Client: Which surface of the molybdopterin synthase sulfur carrier subunit does this antibody Fv cover?

The target is: MIKVLFFAQTRELIGQDELELESTFDSVEALRAALAERGDKWALALDSGKLLAAVNQSIVPLNTALNEGDEVAFFPPVTGG

The starting heavy and light chains are: VH: QVQLVQSGAEVKKPGASVKVSCKGSGYDFKYVKTHWVRQAPGQRLEWIGEIGDKYGETKYNQKFKGRVTLTVDISASTAYMELSSLRSEDTAVYYCARIYIFELHFIWGQGTLVTVSS VL: DVVMTQSPLSLPVTPGEPASISCRSSQSVLLDGGYNFLNWYLQKPGQSPQLLIYGADIRASGVPDRFSGSGSGTDFTLKISRVEAEDVGVYYCMQHLHIPLTFGQGTKVEIK

Computed backbone of the complex, before any changes:
Amino acid sequence: MIKVLFFAQTRELIGQDELELESTFDSVEALRAALAERGDKWALALDSGKLLAAVNQSIVPLNTALNEGDEVAFFPPVTGG
Amino acid sequence: QVQLVQSGAEVKKPGASVKVSCKGSGYDFKYVKTHWVRQAPGQRLEWIGEIGDKYGETKYNQKFKGRVTLTVDISASTAYMELSSLRSEDTAVYYCARIYIFELHFIWGQGTLVTVSS
Amino acid sequence: DVVMTQSPLSLPVTPGEPASISCRSSQSVLLDGGYNFLNWYLQKPGQSPQLLIYGADIRASGVPDRFSGSGSGTDFTLKISRVEAEDVGVYYCMQHLHIPLTFGQGTKVEIK
């Protein structure tokens, strides 16, 4: 299982705070791409050119490998408002 | 309002230890990291280390390896920095700074002056 | 360690005139997704650092629009379009992509 968190504009577009999934993704990018295919709002929220990700509370590149039990967050880089 | 309040000024002798506290108020932030930074008189700011509040994971500036210990008490919303084997060069203002991981900027405490003199 | 180099280190200015401060990093602070992990702070005497700019070019809440940041990767600039008396203090750039986090030397801005 992995836990996925959504913040700021990403959360607003998707309409939920979090999601739990079976751990079948090799990387953060594989997860992002799979979630983006869920619908138009998902694609918009997760396909921006300025999307950031964190794994276990550390900001990481999108090609970062995922492991069982990981917590992944997606958020836009413009926050604090 | 979010505020970080640090413990008061300390005067120590060389070889002693100091423990500075940093208490948060006005927030119920999840996923917070606490950073510690110091500034010696006339010097630039220097990063000491960080600690995550959920699991207590630490990263230290290698300059301080073996002399610094960071801890948190989540129930008290308080972070601690302990620096041992103090030298006169450790005289500085010590700041805590907290970041909600996804906000990309820091909220700073007021600073704690630690003076090391014989 | 990533070295942050500011220029100038001392900047006397006449009130109402512009000021410009340069910051260079020894390694890129740009991550995938186009975000620069570069903050600008103002430290007034006896105070903790005050955030002015984050992400190289985003003004923090409550910061006057006379402050602007620019640059990407390794070269960054903070500009003050019209310096006011309250803008005096030491300005620092800071990178927070690479461990350890590192700060520039500081630029002391003062009224001449």
């Amino acid at each position: 299982m992995i836990k996925v968190l959504f913040f700021a504009q990403t959360r607003e577009l998707i309409g939920q705070d979090e999601l739990e999934l079976e751990s079948t993704f090799d990387s953060v990018e594989a997860l992002r791409a799979a979630l983006a295919e869920r619908g138009d709002k998902w694609a918009l929220a997760l396909d921006s050119g300025k999307l950031l990700a964190a794994v276990n509370q550390s900001i990481v590149p999108l090609n970062t490998a995922l492991n069982e039990g990981d917590e992944v967050a997606f958020f836009p880089p413009v926050t604090g408002g | 309002q979010v505020q970080l309040v640090q413990s008061g000024a300390e005067v120590k002798k060389p070889g002693a230890s100091v423990k500075v506290s940093c208490k948060g108020s006005g927030y119920d932030f999840k996923y917070v990291k606490t950073h510690w930074v110091r500034q010696a008189p006339g010097q630039r700011l220097e990063w000491i280390g960080e600690i995550g509040d959920k699991y207590g994971e630490t990263k230290y500036n290698q300059k301080f390896k073996g002399r610094v210990t960071l801890t948190v008490d989540i129930s008290a919303s308080t972070a601690y920095m302990e620096l041992s084997s103090l030298r006169s060069e450790d005289t500085a203002v010590y700041y805590c700074a907290r970041i909600y991981i996804f906000e990309l900027h820091f909220i700073w405490g007021q600073g704690t002056l630690v003076t090391v003199s014989s | 360690d990533v070295v942050m180099t500011q220029s100038p280190l001392s900047l006397p200015v006449t009130p109402g005139e512009p000021a410009s401060i340069s910051c260079r990093s020894s390694q890129s602070v740009l991550l995938d997704g186009g975000y620069n992990f570069l903050n600008w702070y103002l430290q007034k005497p006896g105070q903790s650092p005050q955030l002015l700019i984050y992400g190289a070019d985003i003004r923090a809440s409550g910061v006057p629009d006379r402050f602007s940041g620019s640059g990407s990767g390794t070269d960054f600039t903070l500009k003050i379009s019209r310096v006011e008396a309250e803008d005096v203090g030491v300005y620092y750039c800071m990178q927070h992509l690479h461990i350890p986090l590192t700060f520039g030397q500081g630029t002391k801005v003062e009224i001449k």

Consultant: It covers a hydrophobic patch on the target's strands, including L5, F7, L52, A73 and F75, and adjoining loops bearing polar Q57 and S58 and nonpolar I59, P61 and P77. Numbering runs sequentially along each chain, and I mark binder residues as heavy or light. Every structure and binding verdict here is predicted from a model of the interface, not measured.

Client: Taking that design as the template, the best so far, what do heavy Y100->Q and light L31->Q do?

Consultant: The pair ranks lower. Heavy Y100 in CDR-H3 has no lasting contact, while light L31 in CDR-L1 rests on target P61. Polar glutamine may suit that proline ring less well, but the variant cannot be placed reliably, and either replacement could be responsible.

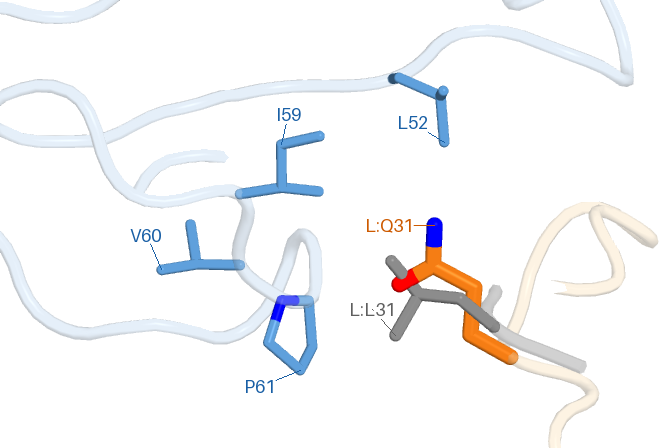
Light L31->Q is overlaid on the template's pose near target L52, I59, V60 and P61, with the old side chain gray, the new one orange and target residues blue. Only one of the repeated predictions is pictured each time, with dashes for its possible hydrogen bonds; the description keeps to bonds found in a majority of the models.

Client: What about heavy I101->L with light G33->N?

Consultant: That step comes out behind in the prediction. Heavy I101 in CDR-H3 lies against target Q57, and light G33 in CDR-L1 grazes target G49 and L51. One replacement moves a branch and the other adds a side chain, but the new geometry is too uncertain to explain the loss.

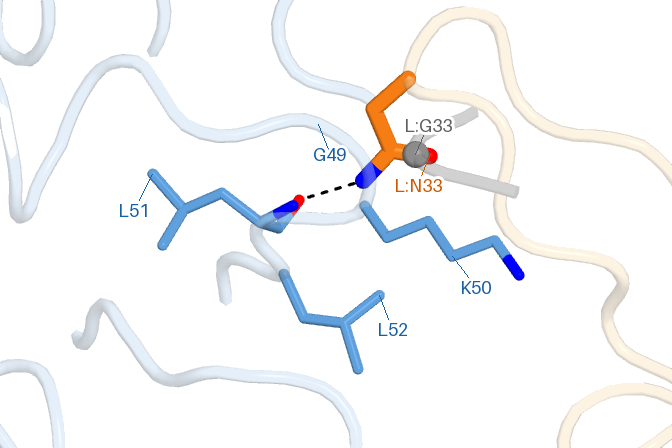
Light G33->N is shown beside target G49, K50, L51 and L52.

Client: And heavy L104->D?

Consultant: It is expected to reduce affinity. This CDR-H3 leucine nestles against target L52 and P77. The aspartate's position is unresolved, but burying a charge among nonpolar side chains is probably costly.

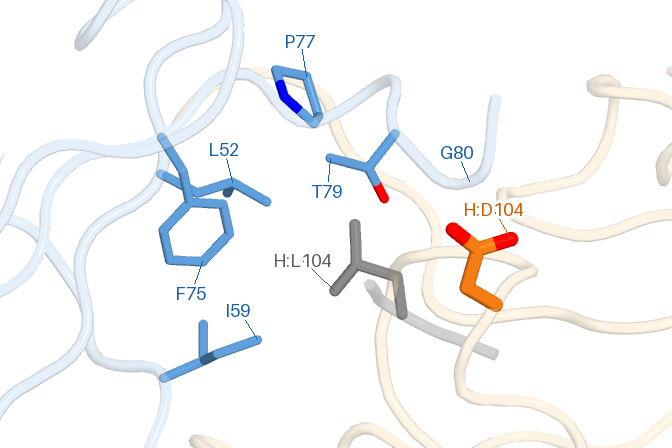
Heavy L104->D is overlaid on the template's pose near target L52, F75 and P77.

Client: How does heavy F102->V fare with light L31->I?

Consultant: It ranks about level, so the template stays. Heavy F102 in CDR-H3 meets target F7, A73 and F75, and its backbone hydrogen-bonds to target T79. Both replacements remain hydrophobic, which may preserve some packing there and at target P61, though no dependable structure confirms it.

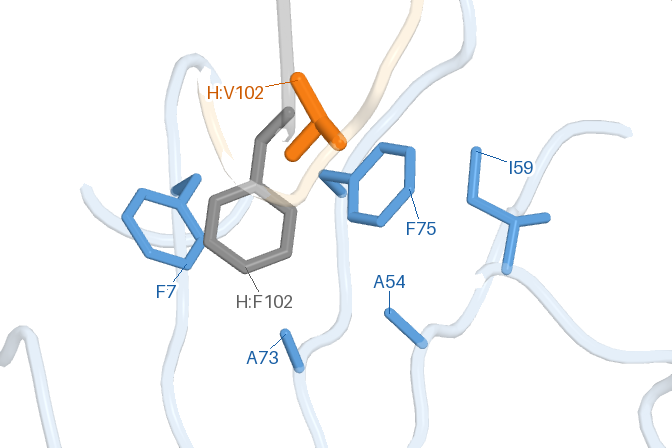
Heavy F102->V appears with target F7, A73 and F75.

Client: What if the replacement is heavy F102->A, alone?

Consultant: Then the design ranks lower. Its arrangement is uncertain, but alanine's methyl group probably fills too little of the space that the ring occupies among target F7, A73 and F75.

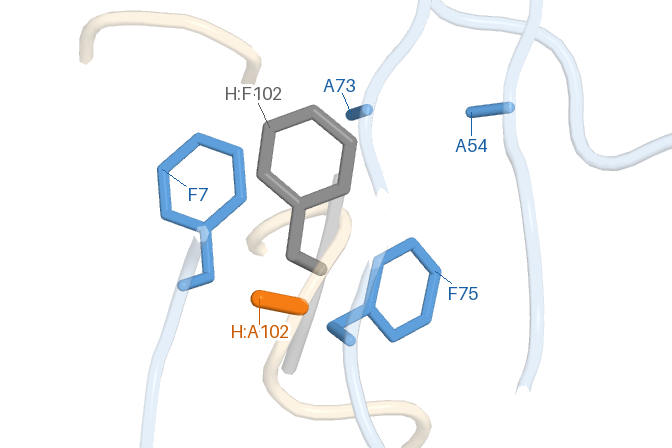
Heavy F102->A is drawn with target F7, A54, A73 and F75.

Client: What does heavy G52->N do?

Consultant: It is expected to enhance affinity, and it enters the template. The CDR-H2 glycine makes no regular contact, whereas asparagine hydrogen-bonds to target Q57. Amides can both donate and accept hydrogen bonds, so this pairing plausibly explains the gain.

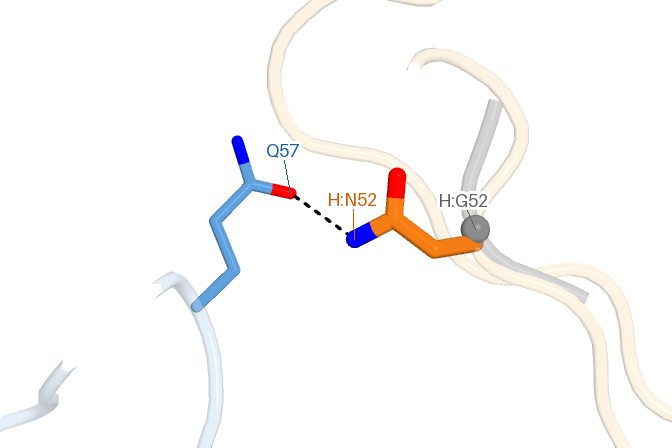
Heavy G52->N is shown beside target Q57.

Client: How about heavy Y31->R?

Consultant: It ranks far lower. In the template, this CDR-H1 tyrosine leans on target L5 and F7. A flexible, charged arginine is probably a poor substitute for a ring on that nonpolar surface, although where it settles is unclear.

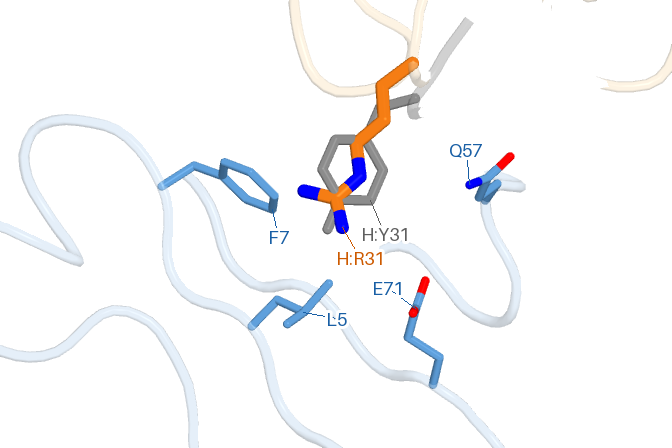
Heavy Y31->R appears with target L5, F7, Q57 and E71.

Client: And light Y35->I?

Consultant: The prediction puts it behind. Light Y35 in CDR-L1 covers target L52 and P77. The variant has no trustworthy placement, but a shorter, branched side chain may fail to span them as the flat ring does.

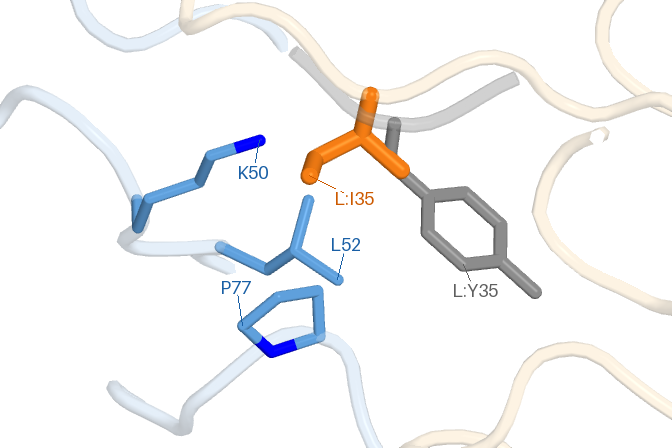
Light Y35->I is drawn with target K50, L52 and P77.

Client: What happens with heavy L104->I and light F37->L?

Consultant: Together they are expected to reduce affinity sharply. Heavy L104 fits against target L52, F75 and P77, and light F37 in CDR-L1 against target I59. Both replacements are nonpolar, so shape seems to matter too. With the new contacts unknown, neither can be singled out.

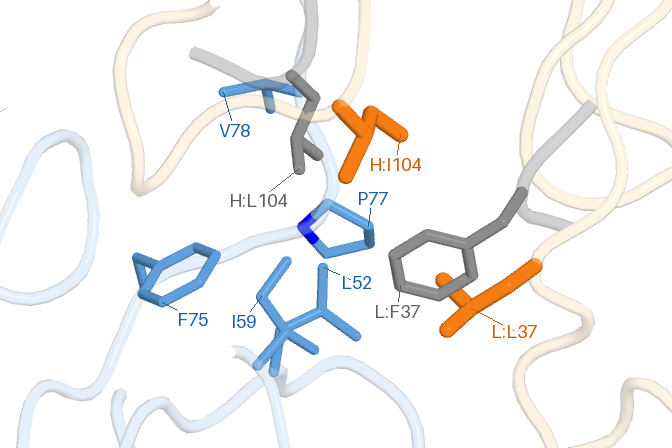
Heavy L104->I and light F37->L appear with target L52, I59, F75 and P77.

Client: And heavy V32->L with light Y35->F?

Consultant: That step ranks far lower. Heavy V32 in CDR-H1 has no stable contact, and light Y35, beside target L52 and P77, loses only its hydroxyl. The old contacts do not explain so large a drop, and the new ones are unresolved.

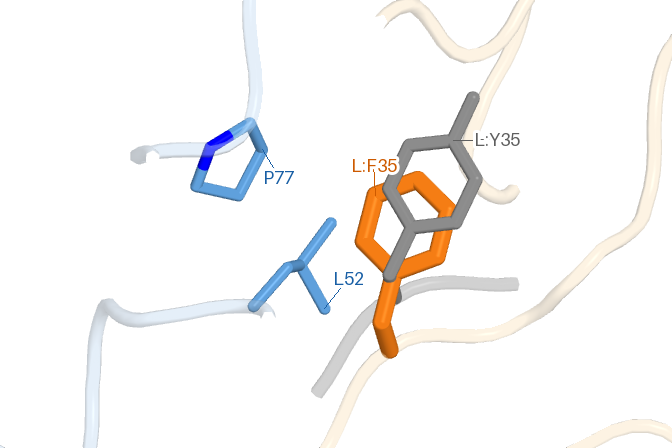
Light Y35->F is shown beside target L52 and P77.

Client: What about light L31->A by itself?

Consultant: It comes out far behind in the prediction. The template's leucine reaches target V60 and P61. Alanine is presumably too short to do so, though the variant's binding mode is uncertain.

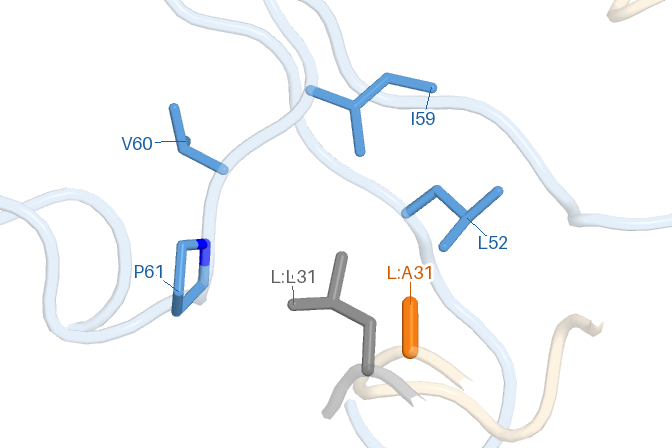
Light L31->A is drawn with target L52, I59, V60 and P61.

Client: Suppose light G33->N is paired with heavy K30->S?

Consultant: The design ranks lower. Heavy S30 in CDR-H1 keeps the lysine's backbone hydrogen bond to target Q57. Where glycine only brushes the target loop, light N33 presses against target K50 and hydrogen-bonds with the backbone of target K50 and L51. Heavy E103 also meets target G80, and light Y54 meets target T79. These added contacts leave the loss unexplained.

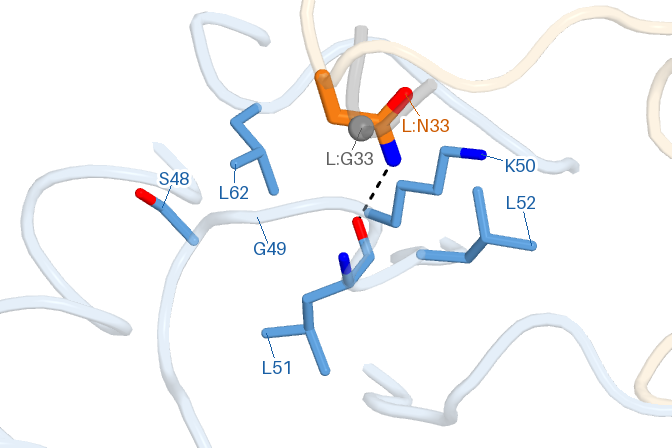
Light G33->N appears with target S48, G49, K50 and L51.

Client: How do light L31->F and light D32->L fare?

Consultant: They rank far below the template. Light L31 sits against target V60 and P61, while light D32 skims target P61 and L62. The ring may be too bulky, or the loop may need its aspartate; the structure is too doubtful to say.

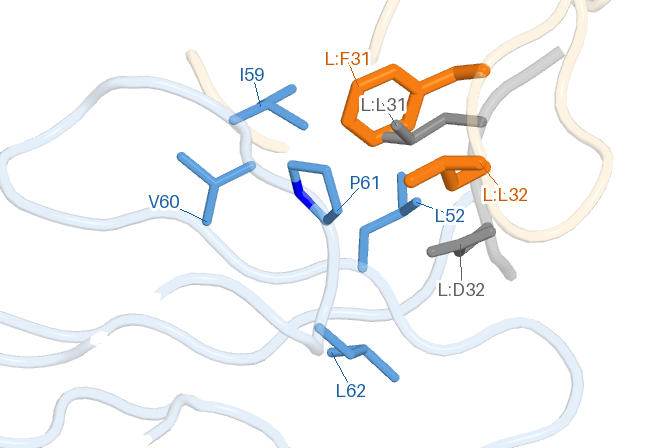
Light L31->F and light D32->L are shown with target V60, P61 and L62.

Client: And heavy K33->Y?

Consultant: Predicted affinity is about unchanged, and the template keeps lysine. That CDR-H1 residue hydrogen-bonds to target S58 and the backbone of target Q57. Tyrosine retains only the latter bond, while heavy I101 gains packing against target I59, possibly an even trade.

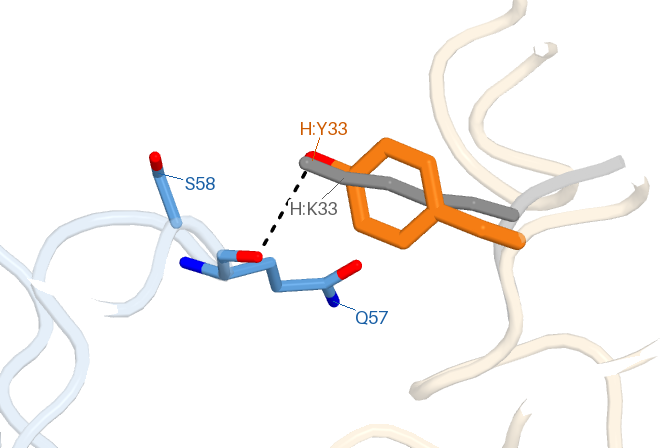
Heavy K33->Y is drawn beside target Q57 and S58.

Client: What do heavy T34->D and light G33->E do?

Consultant: They come out ahead in the prediction, and both join the template. Heavy position 34 in CDR-H1 has no consistent contact before or after, and light E33 gives up glycine's faint touch on target S48 through L51. Light F37 gains contact with target L52, so the benefit may be indirect, and neither replacement can take sole credit.

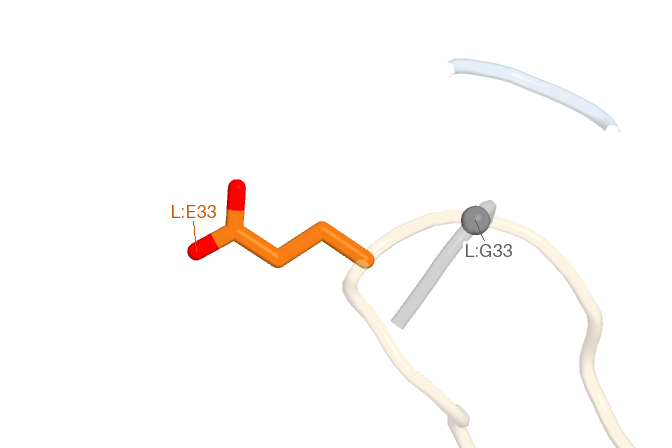
Light G33->E is shown with the old binder overlaid on the new pose and no target residue near enough to draw.

Client: How about light G34->V?

Consultant: It ranks far higher and is carried forward. This CDR-L1 glycine hardly reaches target G49, whereas valine fits against target G49, K50, L52 and P77. It probably fills vacant space at the edge of the hydrophobic patch. Meanwhile, heavy H105 picks up target G81, and light F37 lets go of target L52.

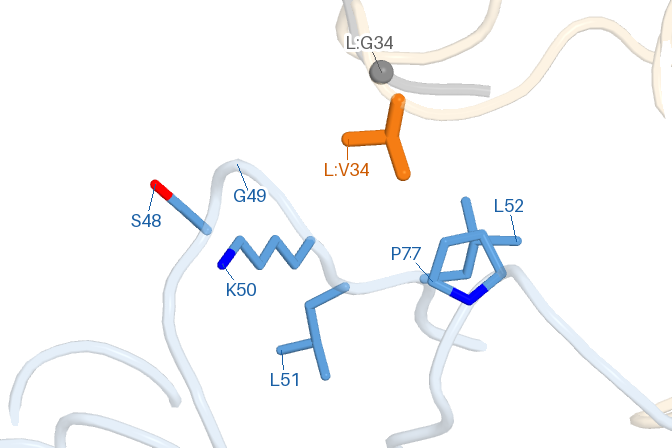
Light G34->V appears with target G49, K50, L52 and P77.

Client: And heavy K30->D together with heavy K33->Y?

Consultant: This step is expected to enhance affinity and becomes the template. By now both lysines only graze the target around Q57. Heavy D30 hydrogen-bonds to that glutamine, while heavy Y33 lies against it and bonds to its backbone. Heavy Y31 adds hydrogen bonds to target Q57 and E71, plus packing against target A73.

Those gains apparently outweigh losing the salt bridge from heavy K54 to target E71, and the contacts of heavy I101 with target Q57 and heavy H105 with target G81. Heavy K33->Y alone is neutral on an earlier template, but the background has changed, so the credit stays with the pair.

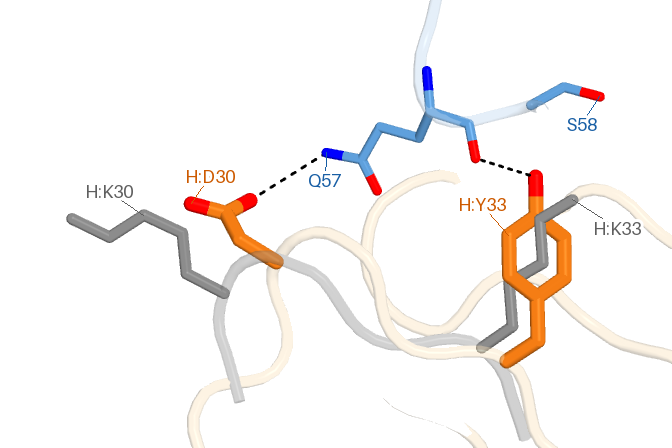
Heavy K33->Y and heavy K30->D are drawn with target Q57 and S58.

Client: What about heavy I101->Y with light D32->V?

Consultant: The prediction puts them far behind. Heavy Y101 trades isoleucine's contact with target I59 for target F7, A54, Q57 and A73. Light V32 still touches target P61 but loses aspartate's packing and hydrogen bond at target L62. Heavy Y31 loses its contact with target L5 and its backbone bond to target Q57, and heavy D30 now bonds to that glutamine through its own backbone.

Heavy H105 and light Y54 gain hydrogen bonds to target T79, seemingly without compensating. The larger ring may displace its neighbors, or the missing aspartate may be the cause.

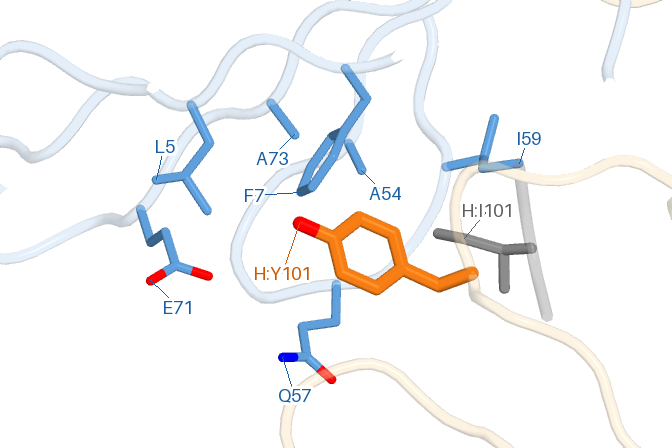
Heavy I101->Y is shown with target F7, A54, Q57, I59 and A73.

Client: Which design is best overall?

Consultant: The one carrying heavy K30->D, K33->Y, T34->D and G52->N, with light G33->E and G34->V. It ranks far higher than the start, and its interface is predicted with confidence.

Its chains are: VH: QVQLVQSGAEVKKPGASVKVSCKGSGYDFDYVYDHWVRQAPGQRLEWIGEINDKYGETKYNQKFKGRVTLTVDISASTAYMELSSLRSEDTAVYYCARIYIFELHFIWGQGTLVTVSS VL: DVVMTQSPLSLPVTPGEPASISCRSSQSVLLDEVYNFLNWYLQKPGQSPQLLIYGADIRASGVPDRFSGSGSGTDFTLKISRVEAEDVGVYYCMQHLHIPLTFGQGTKVEIK

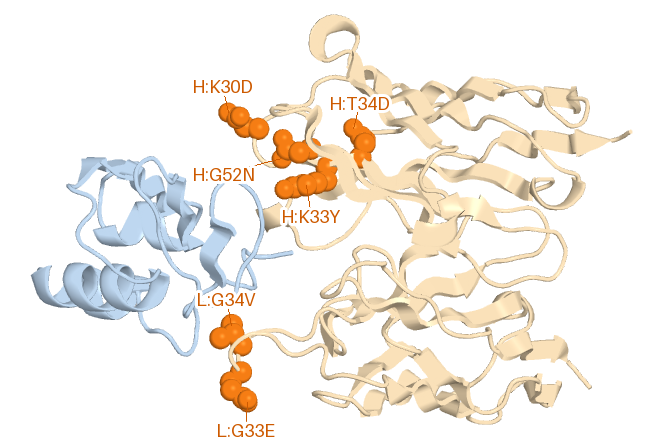
The whole final complex shows the target in pale blue, the binder in pale orange and side chains that differ from the start as orange spheres.

Client: So what does this target want from a binder?

Consultant: The predictions favor closely fitted nonpolar side chains over the hydrophobic patch. That means rings at heavy Y31 and F102 around target F7 and A73, with heavy L104, light V34 and light Y35 around target L52 and P77. Heavy I101 and light F37 cover target I59, and light L31 covers target V60 and P61. They also favor hydrogen-bonding partners, namely heavy D30, Y33 and N52 around target Q57, and possibly light D32 at the backbone of target L62.

They argue against charge at heavy 31 or 104, alanine at heavy 102 or light 31, and isoleucine at light 35. Paired replacements suggest caution with bulky rings at heavy 101 or light 31, and even with conservative swaps around the patch. Extra contacts alone do not guarantee better predicted affinity.